# Mutating a minibinder against a Nitrospinota ferredoxin-type domain

A lone phenylalanine, set in a helical stretch near a cysteine-bearing loop, marks this site on a 2Fe-2S ferredoxin-type domain-containing protein from Nitrospinota. The design facing it is an 80-residue minibinder. All structures and binding changes described here are computed predictions, with nothing measured at the bench.

Target sequence, possibly one domain of the protein: MLELQFTKQNRTIKAEPGETIREAAIRSKLSIYPHIFKILNCRGRGLCQSCTIKIVSGNAEPKNEIENQQLAKKLKKNPELRLACQVKVSDNMTIETHV

Starting binder: NHYHKHYSKAYLRRRRRIAIRRVLRIMRRVRPGISRRMLRRARRLLERLLEDFYDIDAFEDMLDNVSPATIAMMVEDALQ

Folding the sequences together gives this model.
Amino acid sequence: MLELQFTKQNRTIKAEPGETIREAAIRSKLSIYPHIFKILNCRGRGLCQSCTIKIVSGNAEPKNEIENQQLAKKLKKNPELRLACQVKVSDNMTIETHV
Amino acid sequence: NHYHKHYSKAYLRRRRRIAIRRVLRIMRRVRPGISRRMLRRARRLLERLLEDFYDIDAFEDMLDNVSPATIAMMVEDALQ
Repeated sequence: MLELQFTKQNRTIKAEPGETIREAAIRSKLSIYPHIFKILNCRGRGLCQSCTIKIVSGNAEPKNEIENQQLAKKLKKNPELRLACQVKVSDNMTIETHV
Repeated sequence: NHYHKHYSKAYLRRRRRIAIRRVLRIMRRVRPGISRRMLRRARRLLERLLEDFYDIDAFEDMLDNVSPATIAMMVEDALQ
């Protein structure tokens, strides 16, 4: 069982290998979305940026093409940004939401 | 990434109106046959969501970085 530590929520949740960070958070009833983006989001389809997070520590698979495309402008300043709906959990990680 | 800035209430109301009109224009462009009733429902939803949301910069950033088709889809999903 893998663990994800969410710094802004001061919570650690369990994650199963192969599920996304978004999926793990939803299962543990932990919101990764800023206020209105709880309502206005693409439901994890990689079509928006509402689930943007920063991986503070831990190993994650390389960014996929969806992440590179959706985050292109933001990655110039913050190369560690990821989309929670696209990152499959394979290691323990420390995550900052509301970035 | 965005700090919550202190804006006056009048300034926030103006920026919200502009942002909402921008979304409605996007919906008309993406959905040419969209009814006036549906546009009014969308406007009321956006007014409600933004009333308590003071980070207008974040909302405008979303509008700048998300495709028109996806913006319309997200609003339509929220109206269900």

In the starting model, binder residues L49, L50, F53, F59 and M62 cover the largely hydrophobic target patch formed by H35, I36, F37, I39 and L40. The binder's fourth helix follows the target loop from N41 to C48, with binder D77 paired to target R43 and R45. Binder D61 forms a salt bridge with target K74.

## S67K/V75I

The S67K/V75I mutant is predicted to strengthen binding and becomes the current lead. Binder loop position 67 has no stable target contact as serine or lysine. In the fourth helix, V75 only grazes target L40, whereas the larger isoleucine packs against it. That added hydrophobic contact is a plausible cause, although neither mutation is tested alone.

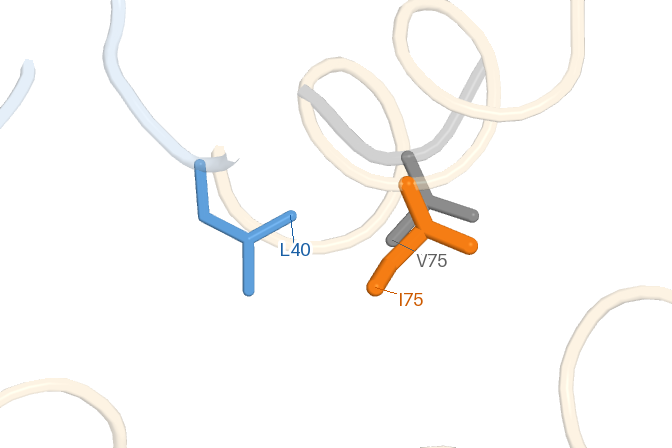
V75I beside target L40, with the old side chain gray, the new one orange and the target residue blue. Throughout, dashed lines are the polar contacts of just the one model drawn; some don't hold up in repeat predictions, and the text doesn't count them.

## D64E

With D64E, predicted binding is essentially unchanged, so the current lead stays. In the binder's third helix, aspartate just brushes target K73, and the longer glutamate reaches it to form a salt bridge. The attraction may do no more than repay the cost of desolvating and ordering two flexible side chains.

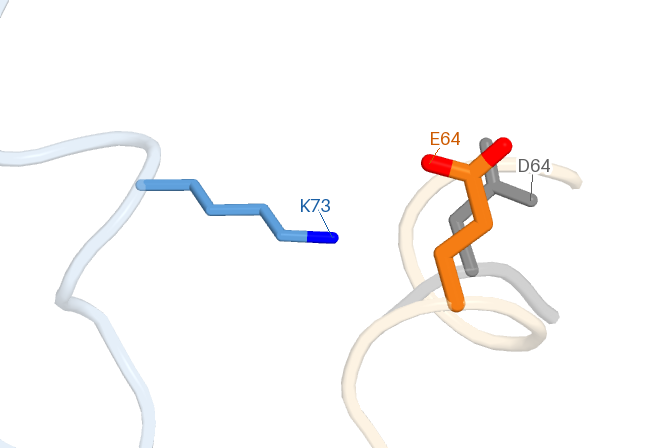
Binder mutation D64E, shown with target K73.

## Y54Q/N65S

Y54Q/N65S leaves the modelled interface about as good as before and is not kept. Both positions lie in the third helix, where neither residue at 54 steadily engages the target. Serine at 65 replaces packing against target Q49 with a hydrogen bond, while binder D61 loses its salt bridge to target K74. These changes may offset each other.

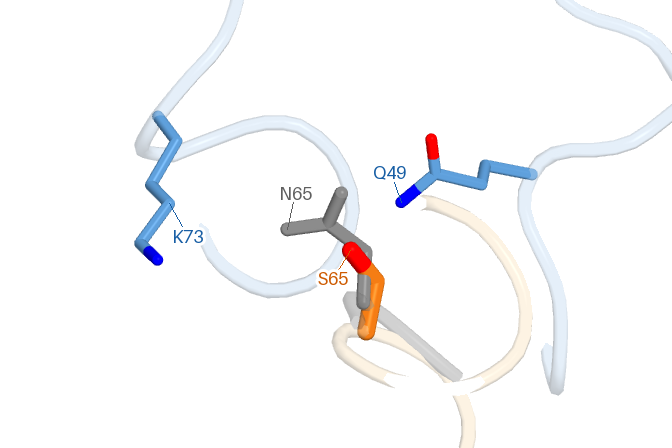
N65S with target residues Q49 and K73.

## M74S

The modelled interface deteriorates sharply with M74S, and methionine stays. In the current lead, this fourth-helix residue rests against target L40, N41 and C48. The mutant cannot be placed reliably on the target, so its contacts are unknown. A small polar serine probably fails to fill the space that methionine occupies along the loop.

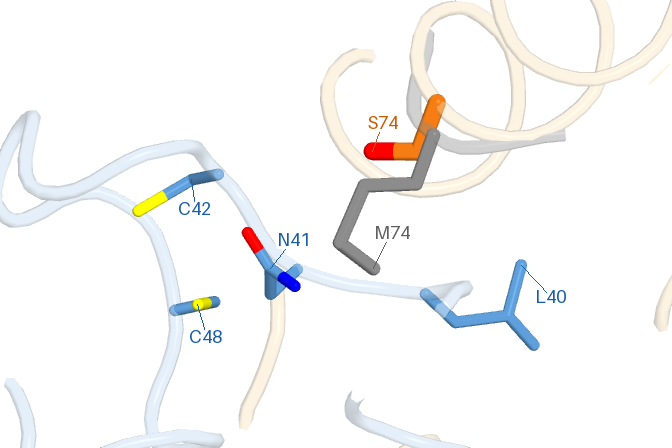
M74S overlaid on the earlier design's pose, with target L40, N41, C42 and C48.

## D77E

D77E is predicted to strengthen binding greatly and joins S67K/V75I in the current lead. Despite its salt bridges in the starting model, binder D77 holds no steady contact in the S67K/V75I design. Glutamate packs against target R43 and forms salt bridges with both R43 and R45. Its extra methylene probably lets the carboxylate reach the arginines more comfortably from the fourth helix.

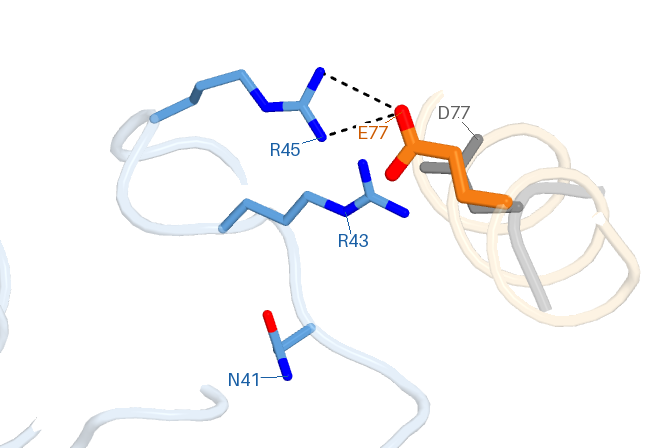
D77E beside target N41, R43 and R45.

## D52Q

D52Q makes no appreciable difference to predicted binding and is set aside. This binder loop position has no persistent target contact before or after the mutation, which is consistent with its charge mattering little.

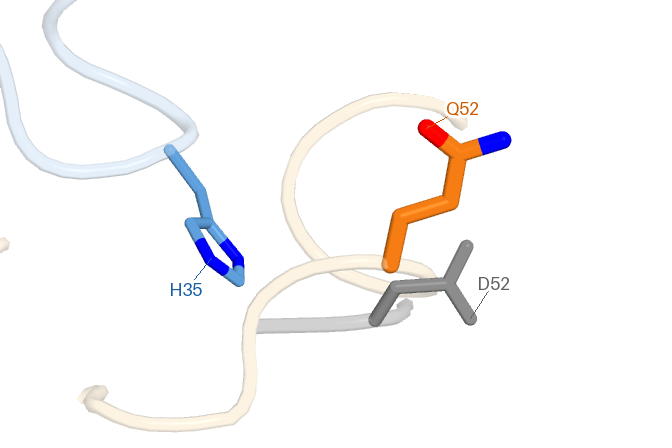
Binder mutation D52Q, shown with target H35.

## V66D

V66D is predicted to weaken binding severely, so the current lead keeps valine. Both side chains pack against target C48 from a binder loop, and aspartate adds a hydrogen bond to the backbone of target Q49. Elsewhere, binder F53 loses its packing with target H35 and I36. That loss, or the cost of holding a short charged side chain against the target, may outweigh the new bond.

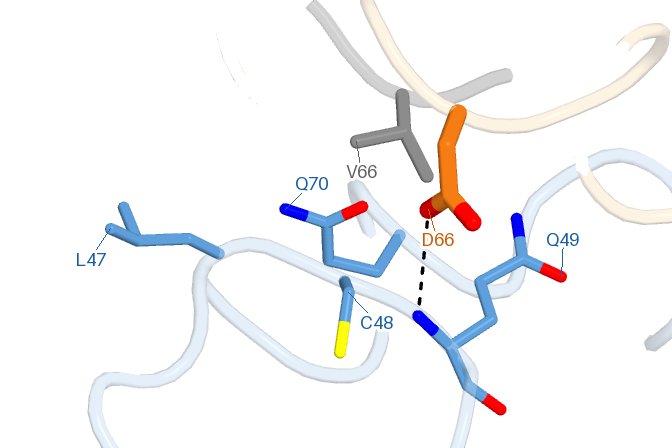
V66D among target L47, C48, Q49 and Q70.

## T70W

With T70W, the modelled interface deteriorates greatly, and the mutant is dropped. Threonine and tryptophan both lie against target L47 from the fourth helix, so the contacts do not explain the result. The indole may simply be too bulky here.

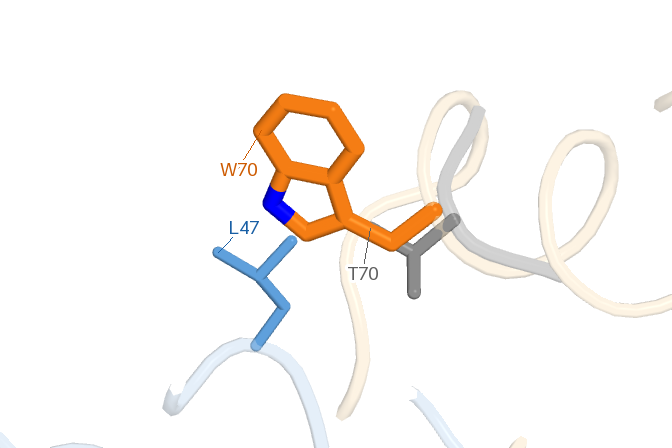
T70W next to target L47.

## E47R/T70V

Predicted binding holds steady with E47R/T70V, and the current lead is unchanged. Binder position 47, in the second helix, forms no lasting target contact with either charge. Valine at 70 preserves the packing against target L47. Because valine and threonine are similar in shape, this suggests that size matters more here than the hydroxyl.

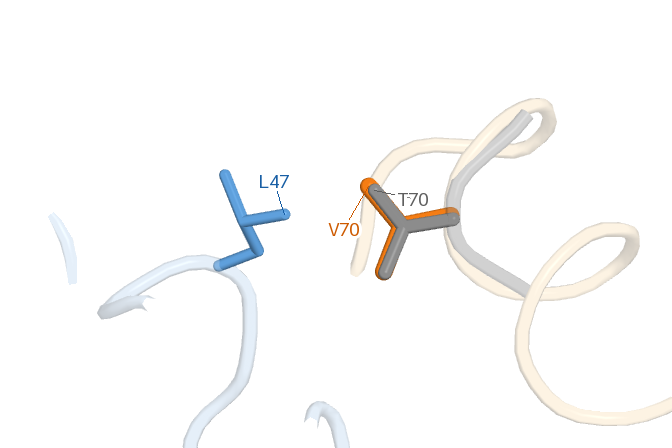
T70V next to target L47.

## F59L

The modelled interface improves with F59L, which is carried into the current lead. Phenylalanine in the third helix packs against target I36, whereas leucine only skims target I36 and L40.

The surrounding contacts rearrange. Binder L49 gains a backbone hydrogen bond to target H35, binder Y54 settles against target P34, and binder D55 meets target I36. In exchange, binder L49 leaves target I36, and binder F53 leaves target H35 and I36. The smaller side chain seems to help indirectly, by letting its neighbours sit differently.

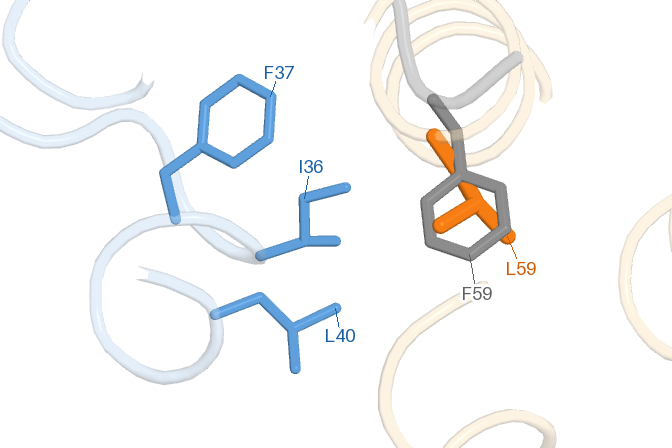
F59L with target I36, F37 and L40.

## V66E

V66E is predicted to leave binding about the same and is not adopted. Glutamate retains valine's contact with target C48, packs against target Q49 and hydrogen-bonds to that residue's backbone. Binder Y54 and N65 rearrange their contacts, and binder L49 loses its bond to target H35. The longer side chain may place its charge more comfortably than aspartate does, although the two acids are tested in different leads.

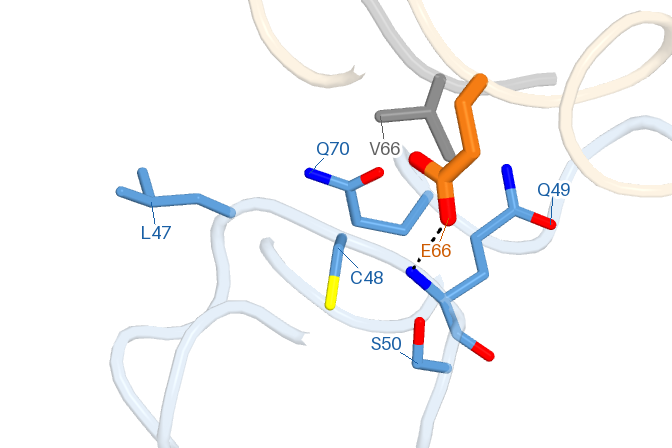
V66E among target L47, C48, Q49, S50 and Q70.

## L49P

L49P makes the modelled interface deteriorate badly and is discarded. Leucine in the second helix packs against target I39 and L40 while its backbone bonds to target H35. Proline keeps only a glancing contact with that histidine. Binder D55 and A58 also lose target I36, and binder I75 loses target L40. Proline lacks both leucine's reach and an amide hydrogen, so it probably disturbs the helix as well as the packing.

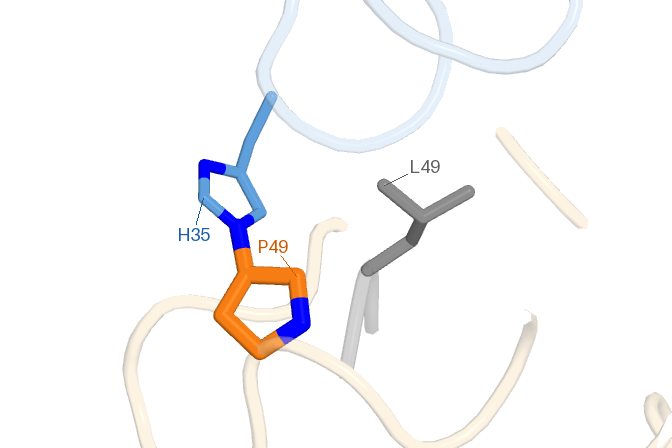
L49P with target H35, the old binder overlaid on the new pose.

## D61Y

D61Y is predicted to weaken binding substantially, and aspartate stays. In the third helix, tyrosine trades the salt bridge with target K74 for packing against the same lysine. Backbone hydrogen bonds from binder L49 to target H35 and from binder D64 to target K73 also disappear. An aromatic ring appears to be a poor substitute for charge pairing here.

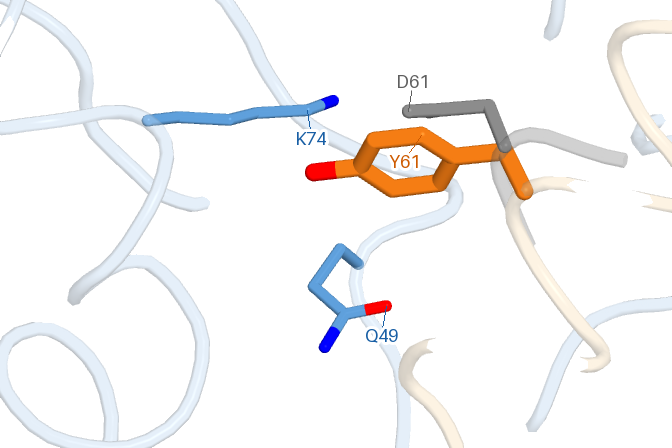
D61Y beside target Q49 and K74.

## A78L

Under A78L, the modelled interface deteriorates steeply, so the current lead keeps alanine. This fourth-helix position goes from light contact with target I39 and L40 to packing against both. Meanwhile, binder L49 loses target L40 and its bond to target H35, and picks up target I36. The new leucine may crowd a patch that binder L49 already occupies.

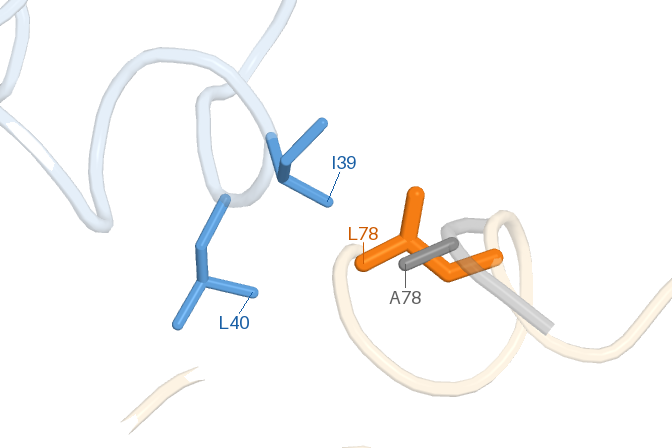
A78L facing target I39 and L40.

## E77R

The charge reversal E77R is predicted to weaken binding greatly and is rejected. Arginine still packs against target R43 and adds a hydrogen bond to the backbone of target N41. However, glutamate's salt bridges give way to a positive charge close to target R43 and R45. Repulsion is the likely cause, and it may also explain why binder M73 loses target C42, R45 and L47.

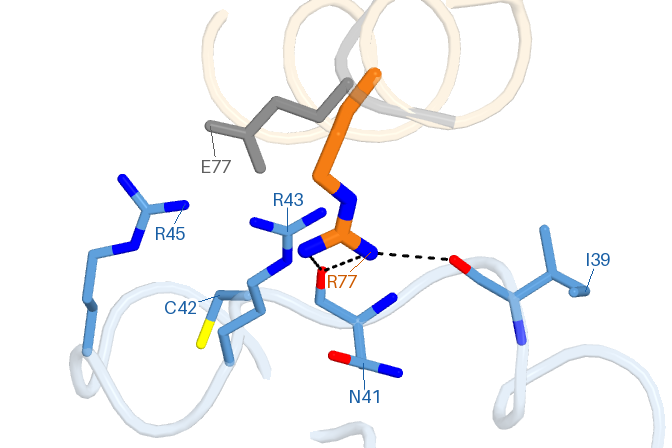
E77R with target I39, N41, C42, R43 and R45.

## L49F/D61F

The modelled interface deteriorates heavily in the L49F/D61F mutant, and neither mutation is kept. Binder F49 packs against target I36 and I39 but lacks leucine's contact with target L40 and its backbone bond to target H35. Binder F61 lies against target Q49 and K74 without the salt bridge. The effects cannot be separated, though D61Y suggests that losing the acid contributes.

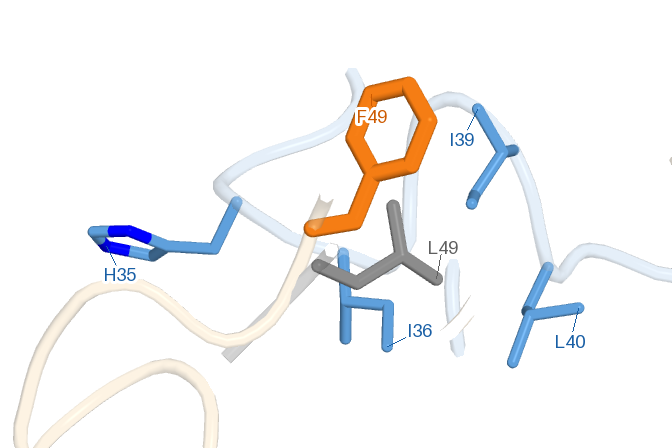
L49F among target H35, I36, I39 and L40.

## M62Y

M62Y is predicted to weaken binding by a wide margin, so methionine remains. From the third helix, methionine packs against target F37 and L40. Tyrosine contacts target F37, Q49 and S50, and hydrogen-bonds to S50 and the L40 backbone. Yet binder L49 loses its bond to target H35, and binder Y54 and A58 lose target P34 and I36, respectively. Accommodating the rigid ring may pull the binder off that patch.

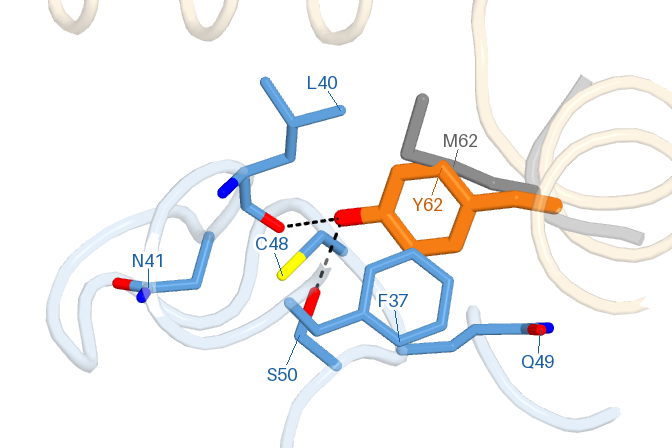
M62Y with target F37, L40, N41, C48, Q49 and S50.

## E77D

With the reversion E77D, the modelled interface deteriorates sharply, and glutamate is retained. Aspartate still packs against target R43 and pairs with target R45, but the salt bridge to R43 is gone, as is the bond from binder L49 to target H35. Since the charge is unchanged, the result points to the importance of reach.

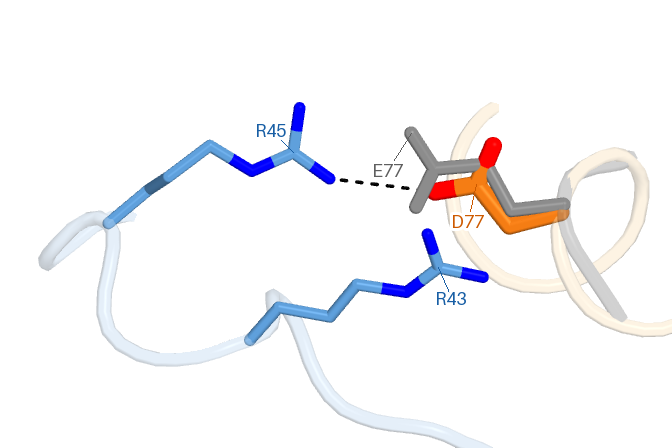
E77D beside target R43 and R45.

## S67K/V75I/D77E/F59L

The best design overall carries S67K/V75I/D77E/F59L. It is predicted to bind far more strongly than the starting binder, and its interface is modelled with confidence.

Final binder: NHYHKHYSKAYLRRRRRIAIRRVLRIMRRVRPGISRRMLRRARRLLERLLEDFYDIDALEDMLDNVKPATIAMMIEEALQ

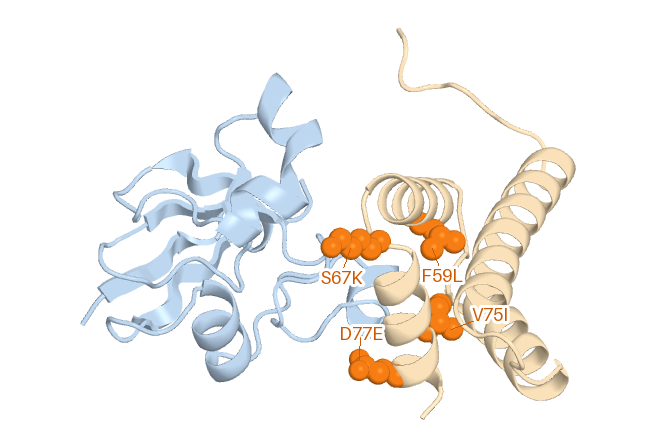
The final complex, with the target pale blue, the binder pale orange and the side chains that differ from the start as orange spheres.

## What this target wants from a binder

The predictions favor hydrophobic packing supported by well-placed acids. Binder position 77 does best with glutamate, which reaches both target R43 and R45, while aspartate and arginine fare far worse. At binder position 61, aspartate paired with target K74 is preferred to an aromatic ring.

For the packing, the models favor methionine at binder position 74, against target N41, C42 and C48, and at 62, against target F37 and L40. Leucine suits binder position 49, over target I39 and L40, and outperforms phenylalanine at 59. Binder I75 adds contact with target L40, though its benefit is seen only alongside S67K. Binder position 70 accepts a compact threonine or valine, 78 prefers alanine to leucine, and 66 tolerates valine or glutamate.

The predictions argue against proline at binder position 49, aspartate at 66, serine at 74, and the bulkier residues tried at 62, 70 and 78. They also give little reward for a new hydrogen bond or salt bridge as such, so each added contact needs weighing against what the rest of the binder gives up, especially along target P34 to L40.